Biochemist: Which surface does this nanobody cover on the DUF4410 domain-containing protein from Campylobacter vulpis?

Target: MQTKGEISKEFLYANAKCGDSEEERYLQKQIINQLKIKNIYGRDLNIKCKILHFDEGNRFARYMVGFGAGAATTTIKIELENQQNEKIGEFEVSAEMKMGAFGGSALNTLEESAVKIVNFVEKNYIK

Starting nanobody: QVQLVESGGGLVQAGGSLRLSCTASGYTFSKLGMAWYRQAPGKERELVAAISPGGTTAYADSVKGRFTISRDNTKNTVSLQMDSLKPEDTAVYYCNARLINRAEGISQYFWGQGTQVTVSS

Computed backbone of the complex, before any changes:
């Protein structure tokens, strides 16, 4: 029995809307730039993103995020929605970035994350 | 993609035991990290126990010594044996699978529909 999971590969375009922090607004800008570079920027699939920072004391959660691969201090959570605001997918990108360290290497990390996000979306959701 | 089906929930008196089971399909089970989360009414979903593809386990402090996570790669199942149950363990329990793709820098996660565990005093 087939489900509607196959429709996730039928989108033509994607847009992005992240949270309100300075880091999230920068990430949103970088995602949109990557969508434009790939000529898939537009209204169809909605990329929702939120940046979560873990402190050093939250070791149990960091172990689960890394799952034996080493701990990351930051997780970028991505939820994908169709035009009816139905959730059709989700994934995460792990990044080495600390709260309050915006600027410098953090900008590069967000840019690299945007590339990963858009590459994954293009591969799995775009026609 | 990965589909997860939980079973084994129910009503039990404090001090009793339950065994939850979750069957996974749609991906090579031995490569998945598996976990149990729980969510009580009005609270955020919290991690209870996890088991890596290689069998390494981790537990929330509140359940250590009482709960045991295990996996059977021949049956594509992960289980949570819950002993010495307390009323505070009452929650919907969710099976979770995590697939880490290091080449893409992405991790994906998948959820079951949940099974209710109710511990009466």
């Amino acid at each position: 029995m087939q489900t509607k999971g196959e429709i996730s590969k039928e989108f033509l375009y994607a847009n992005a809307k992240c949270g309100d922090s300075e880091e999230e607004r920068y990430l949103q800008k970088q995602i949109i730039n990557q969508l434009k570079i790939k000529n898939i920027y537009g209204r169809d699939l909605n990329i929702k993103c939120k940046i979560l920072h873990f402190d050093e004391g939250n070791r149990f959660a960091r172990y689960m995020v890394g799952f034996g691969a080493g701990a990351a201090t930051t997780t970028i959570k991505i939820e994908l929605e169709n035009q009816q605001n139905e959730k059709i997918g989700e994934f995460e990108v792990s990044a080495e970035m600390k709260m309050g360290a915006f600027g410098g290497s953090a900008l590069n990390t967000l840019e690299e994350s945007a590339v990963k996000i858009v590459n994954f979306v293009e591969k799995n959701y775009i026609k | 993609q990965v589909q997860l089906v939980e079973s084994g929930g129910g009503l039990v008196q404090a001090g009793g035991s339950l065994r939850l089971s979750c069957t996974a399909s749609g991906y090579t089970f031995s490569k998945l990290g598996m976990a149990w989360y729980r969510q009580a009414p009005g609270k955020e979903r919290e991690l209870v126990a996890a088991i890596s593809p290689g069998g390494t386990t981790a537990y929330a402090d509140s359940v250590k010594g009482r709960f045991t996570i295990s996996r059977d790669n021949t049956k594509n199942t992960v289980s949570l044996q819950m002993d010495s149950l307390k009323p505070e363990d009452t929650a919907v329990y969710y099976c979770n699978a995590r697939l880490i793709n290091r080449a893409e820098g992405i991790s994906q996660y998948f959820w079951g529909q949940g099974t209710q565990v109710t511990v009466s005093s």

Structural biologist: Numbering each chain sequentially, CDR2 lies against the target's F60–F67 stretch, while CDR3 meets its E90–E92 strand and helical F120. All structures and binding effects here are computed, not measured.

Biochemist: With that design as the reference, would R102I/E104W/S107K/Q108F make binding worse or better?

Structural biologist: Far worse, by prediction. In CDR3, R102 grazes the target's G66–A69 loop, E104 forms a salt bridge with target K123, S107 pairs backbones with target E92, and Q108 rests on target F120. The variant has no reliable pose, so the cause is unclear.

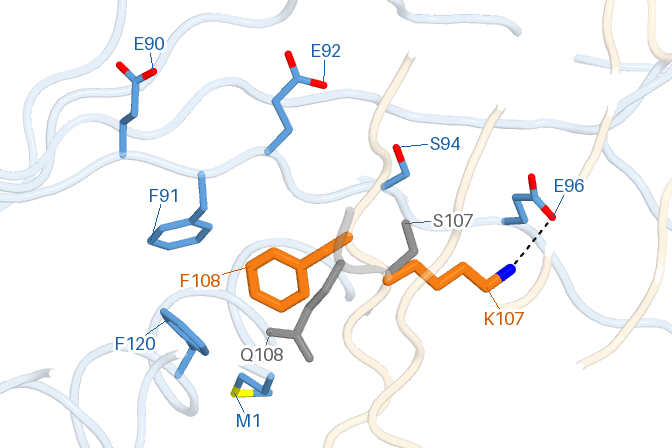
S107K/Q108F near target E92 and F120, with old side chains gray, new ones orange and target residues blue. These views use one predicted model apiece and draw its polar contacts as dashes; the discussion ignores those that don't recur across predictions.

Biochemist: Any binding penalty from P53A/I106D?

Structural biologist: Yes, a large predicted one, with no dependable pose. CDR2's P53 touches target F67, and CDR3's I106 sits against target F91 and F120, an aromatic patch that probably suits aspartate poorly.

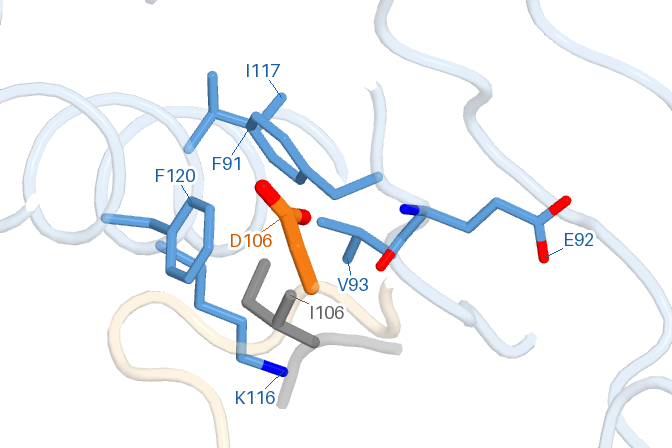
I106D laid onto the reference pose, near target F91 and F120.

Biochemist: Can R98L/I106K out-bind the reference?

Structural biologist: No, it is predicted to fall far short, again without a credible pose. Leucine cannot reproduce CDR3 R98's salt bridge to target E92, and lysine brings charge to the aromatic patch.

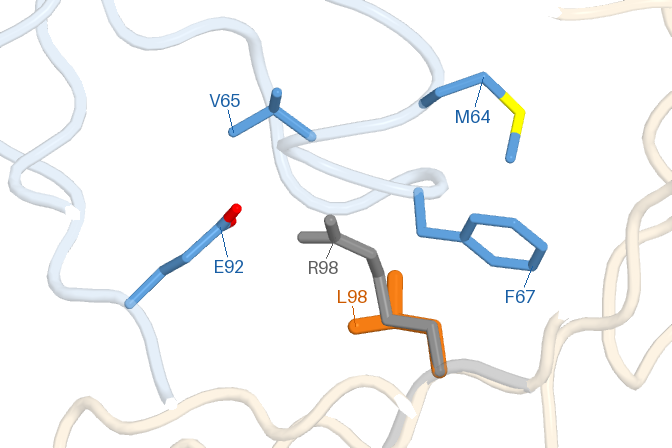
R98L laid onto the reference pose, near target F67 and E92.

Biochemist: Would Y59I/R102F/S107E/Q108I hurt or help?

Structural biologist: It hurts badly in the prediction, and the pose is uncertain. CDR2's Y59 only brushes target F60. Glutamate replacing S107 might repel target E92, but the other edits could equally matter.

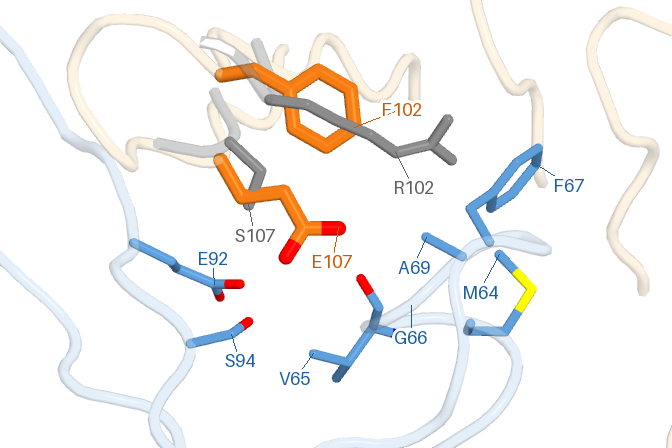
R102F/S107E laid onto the reference pose, near target F67 and E92.

Biochemist: Does G33Y/Y109L carry a penalty?

Structural biologist: None; it is a large predicted bonus and becomes the reference. In CDR1, glycine hardly reaches target F67, whereas tyrosine packs against target M64. In CDR3, leucine keeps tyrosine's contacts with target E90 and E92, adding F91 and a backbone hydrogen bond to E90. The pose shifts, bringing binder S107 against target F67. Either edit may improve the fit.

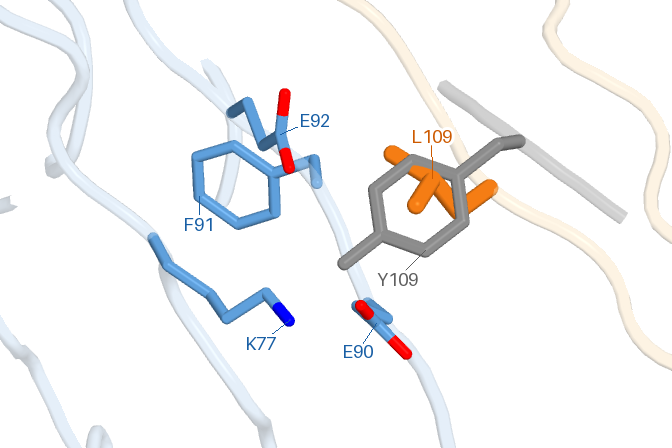
Y109L beside target E90, F91 and E92.

Biochemist: Can S107T/L109R beat that reference?

Structural biologist: No, predicted binding is far weaker. Threonine keeps the backbone bond but leaves target F67. Arginine forms salt bridges with target E90 and E92, yet loses F91 and approaches positively charged K77. Lost packing and repulsion may outweigh the new ion pairs.

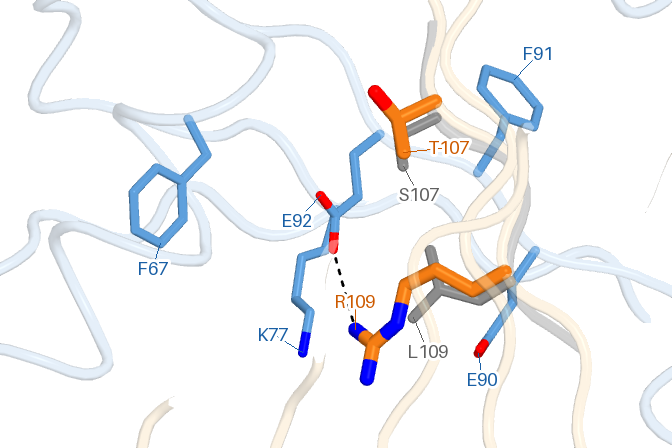
S107T/L109R near target K77, E90 and E92.

Biochemist: Would Y59S/I100L/R102M/S107D be worse or better?

Structural biologist: Much worse, as modelled, and the nanobody binds in a different pose. CDR3 position 100 trades target G66 and F67 for Y63, M102 settles around target E22 and Y26, and D107 abandons target E92 for S105–L107. Binder S59 merely skims target F67. The new contacts apparently cannot replace strand pairing.

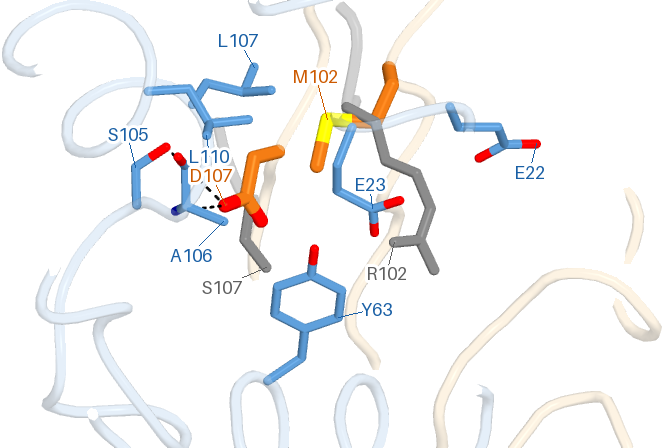
R102M/S107D near target E22, Y63 and S105, with the old binder laid onto the new pose.

Biochemist: Any cost to Y33R/I106E?

Structural biologist: A large predicted cost, with no trustworthy pose. The edits put charges where the reference has a ring on target M64 and a hydrocarbon on target F91 and F120, plausibly spoiling both contacts.

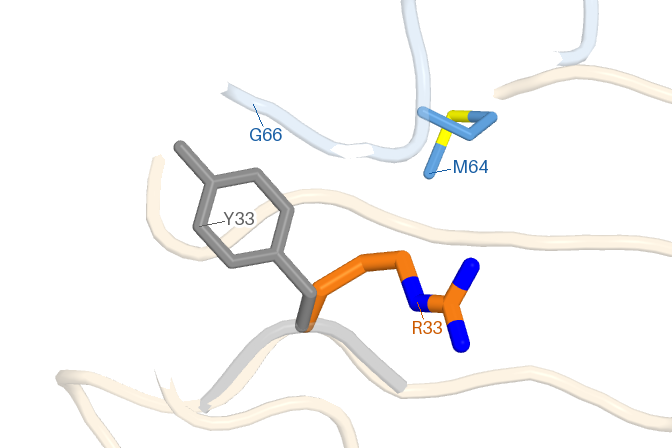
Y33R laid onto the reference pose, near target M64 and G66.

Biochemist: Can S52G/T56I/E104D/I106M outdo the reference?

Structural biologist: No, it is expected to fall short. In CDR2, G52 loses serine's faint touch on target M64, while I56 gains target Y63. Methionine keeps the aromatic patch and adds target V93. However, D104 swaps the salt bridge with target K123 for a backbone bond to K116, and binder I100 and S107 leave target F67, losses that may dominate.

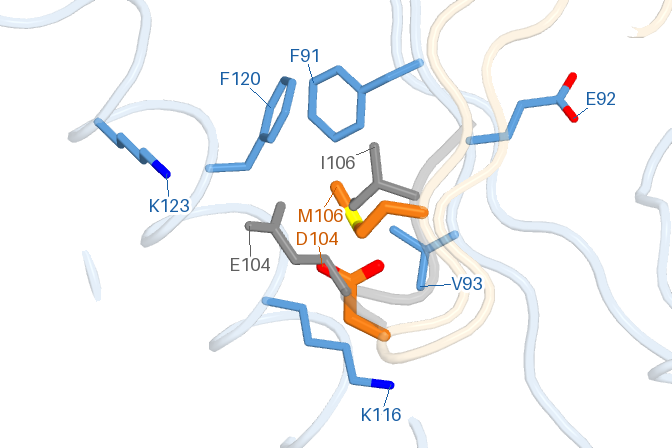
E104D/I106M near target F91, F120 and K123.

Biochemist: Would Y33F/Y59V/I106T/L109F weaken or strengthen binding?

Structural biologist: Weaken it greatly, the predictions say. The ring at binder position 33 moves from target M64 to F67, and F109 lacks the backbone bond to target E90. T106 still meets the aromatic patch, though with less nonpolar surface. Position 59 stays out of contact, and no single edit can be blamed.

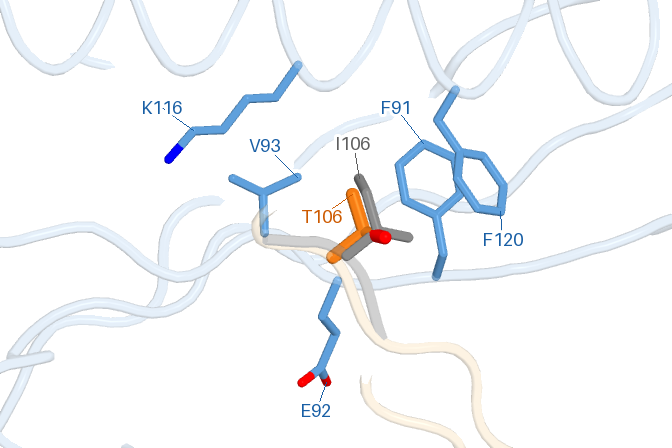
I106T beside target F91 and F120.

Biochemist: Is there a penalty for S52Q/G105N/S107K/L109N?

Structural biologist: Yes, a heavy computed one. Q52 gains packing on target M64, and CDR3's N105 and K107 hydrogen-bond to target S94. But N109 gives up target F91, E92 and the backbone pairing with E90, despite another hydrogen bond there. Extra polar contacts seem poor compensation.

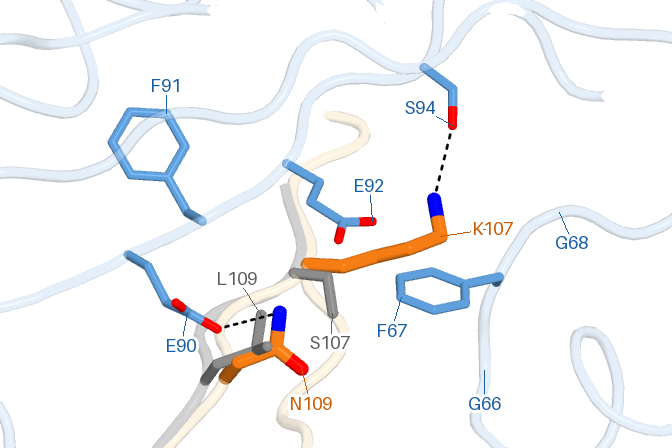
S107K/L109N near target F67, E90 and S94.

Biochemist: Can S52M/R98N bind more tightly than the reference?

Structural biologist: No, it is predicted to bind less well. Methionine packs against target M64, which serine only grazes, but the short, neutral asparagine loses the salt bridge to target E92 and most contact with V65. That loss is the likelier cause.

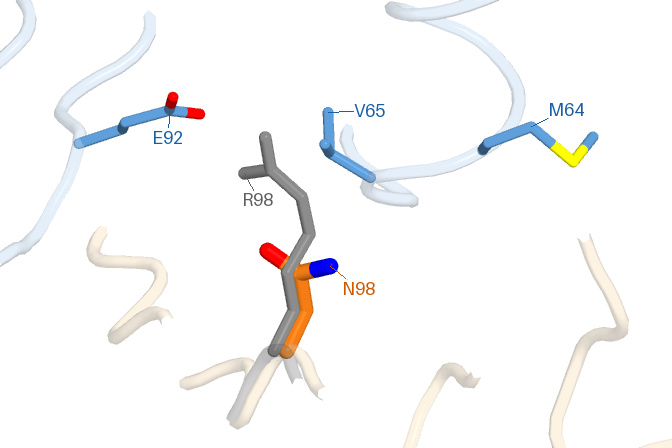
R98N near target V65 and E92.

Biochemist: Would T28D/S52N/I100V/G105Q be worse or better?

Structural biologist: Better, by prediction, so it becomes the reference. N52 packs on target M64 and hydrogen-bonds to its backbone. Where glycine made only glancing contact, Q105 packs on target A69 and S94, pairs backbones with S94 and hydrogen-bonds to K116. These gains may offset V100 leaving target F67 and binder E104 losing its salt bridge as the pose shifts. CDR1 position 28 has no steady contact either way.

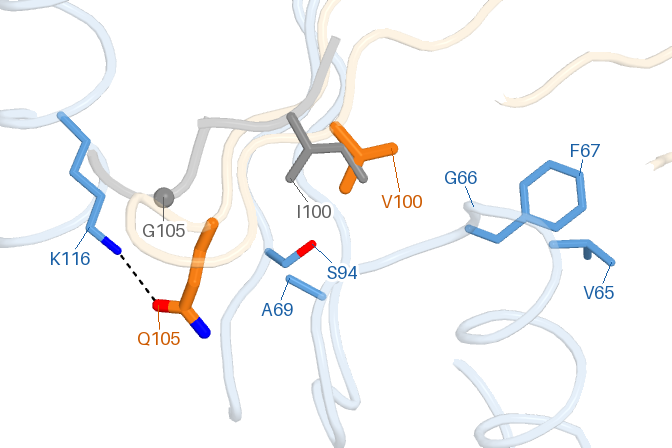
I100V/G105Q near target G66, S94 and K116.

Biochemist: Any penalty from Y33S/R98G/V100S/E104M?

Structural biologist: Yes, a large one is predicted. Y33 now covers target V65 and G66, while R98 covers G66 and F67 and pairs with E92. Serine and glycine surrender nearly all of that, probably explaining the drop, since binder positions 100 and 104 remain marginal.

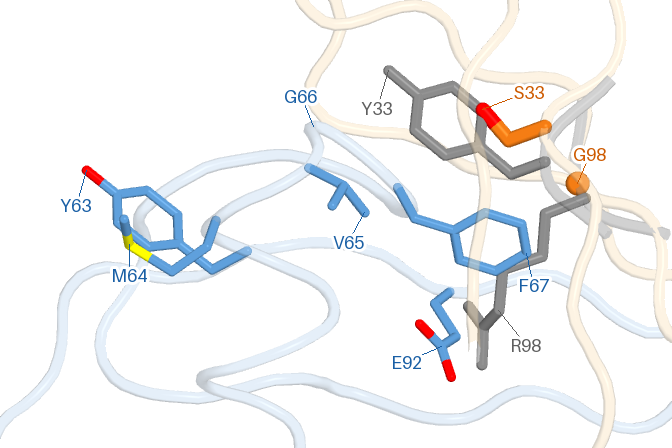
Y33S/R98G near target V65, F67 and E92.

Biochemist: Can A50E/T57W/S107M/Q108F out-bind the reference?

Structural biologist: No, it trails badly in the prediction. In CDR2, E50 moves from target V65 to F60, and W57 finds no steady partner. F108 extends beyond target F120 to F91, V93 and K116, while M107 gains V65 and F67. But M107 pairs with target S94 instead of E92, and binder R98's salt bridge and Q105's hydrogen bonds vanish, suggesting a costly slip along the strand.

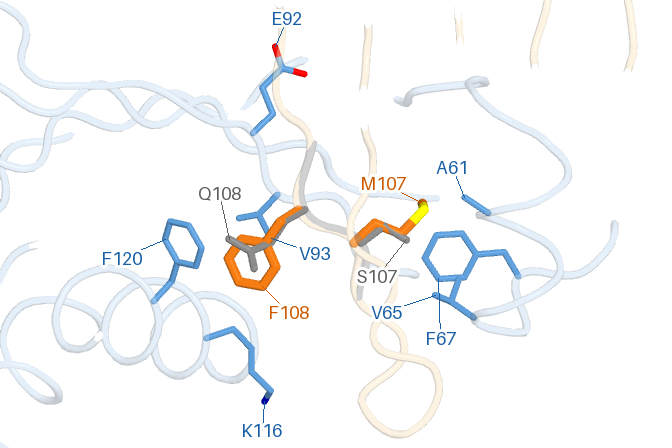
S107M/Q108F near target E92 and F120, with the old binder laid onto the new pose.

Biochemist: Would A58F/L109Y hurt or help?

Structural biologist: It is predicted to hurt greatly. Alanine in CDR2 scarcely meets target V65, whereas phenylalanine packs there and on N58, A61 and R62. Tyrosine gains target F67 and a hydrogen bond to E92 but loses F91. Binder I106 also leaves target F91, and R98's salt bridge breaks, so added bulk may displace CDR3.

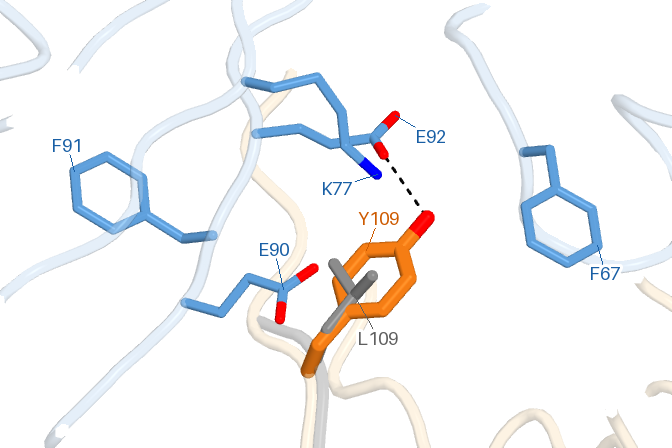
L109Y near target F67, E90 and E92.

Biochemist: Which design is best overall?

Structural biologist: The one carrying T28D/G33Y/S52N/I100V/G105Q/Y109L. It is predicted to bind far better than the start, with moderate confidence in its interface.

Final nanobody: QVQLVESGGGLVQAGGSLRLSCTASGYDFSKLYMAWYRQAPGKERELVAAINPGGTTAYADSVKGRFTISRDNTKNTVSLQMDSLKPEDTAVYYCNARLVNRAEQISQLFWGQGTQVTVSS

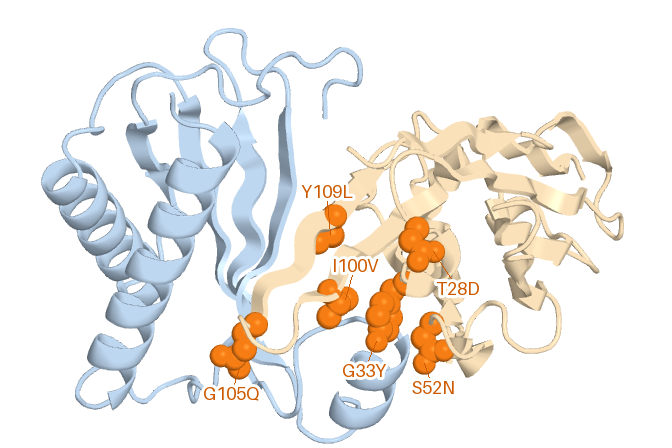
The final complex, with the target pale blue, the binder pale orange and changed side chains as orange spheres.

Biochemist: What does this target want from a binder?

Structural biologist: The predictions favor CDR3 pairing backbones along the target strand, with binder Q105, S107 and L109 opposite S94, E92 and E90. They favor nonpolar side chains at binder positions 106 and 109 for target F91, with I106 also meeting F120, and arginine at 98 for target E92. Binder Y33 and the small, polar N52 hold the target's M64–G66 stretch, while framework Y37 and L47 cover F67.

They disfavor charge at binder position 106, removing R98, and bulk or polar replacements that disturb the strand pairing, even when contacts appear elsewhere. Because every variant combines edits, these preferences remain inferences.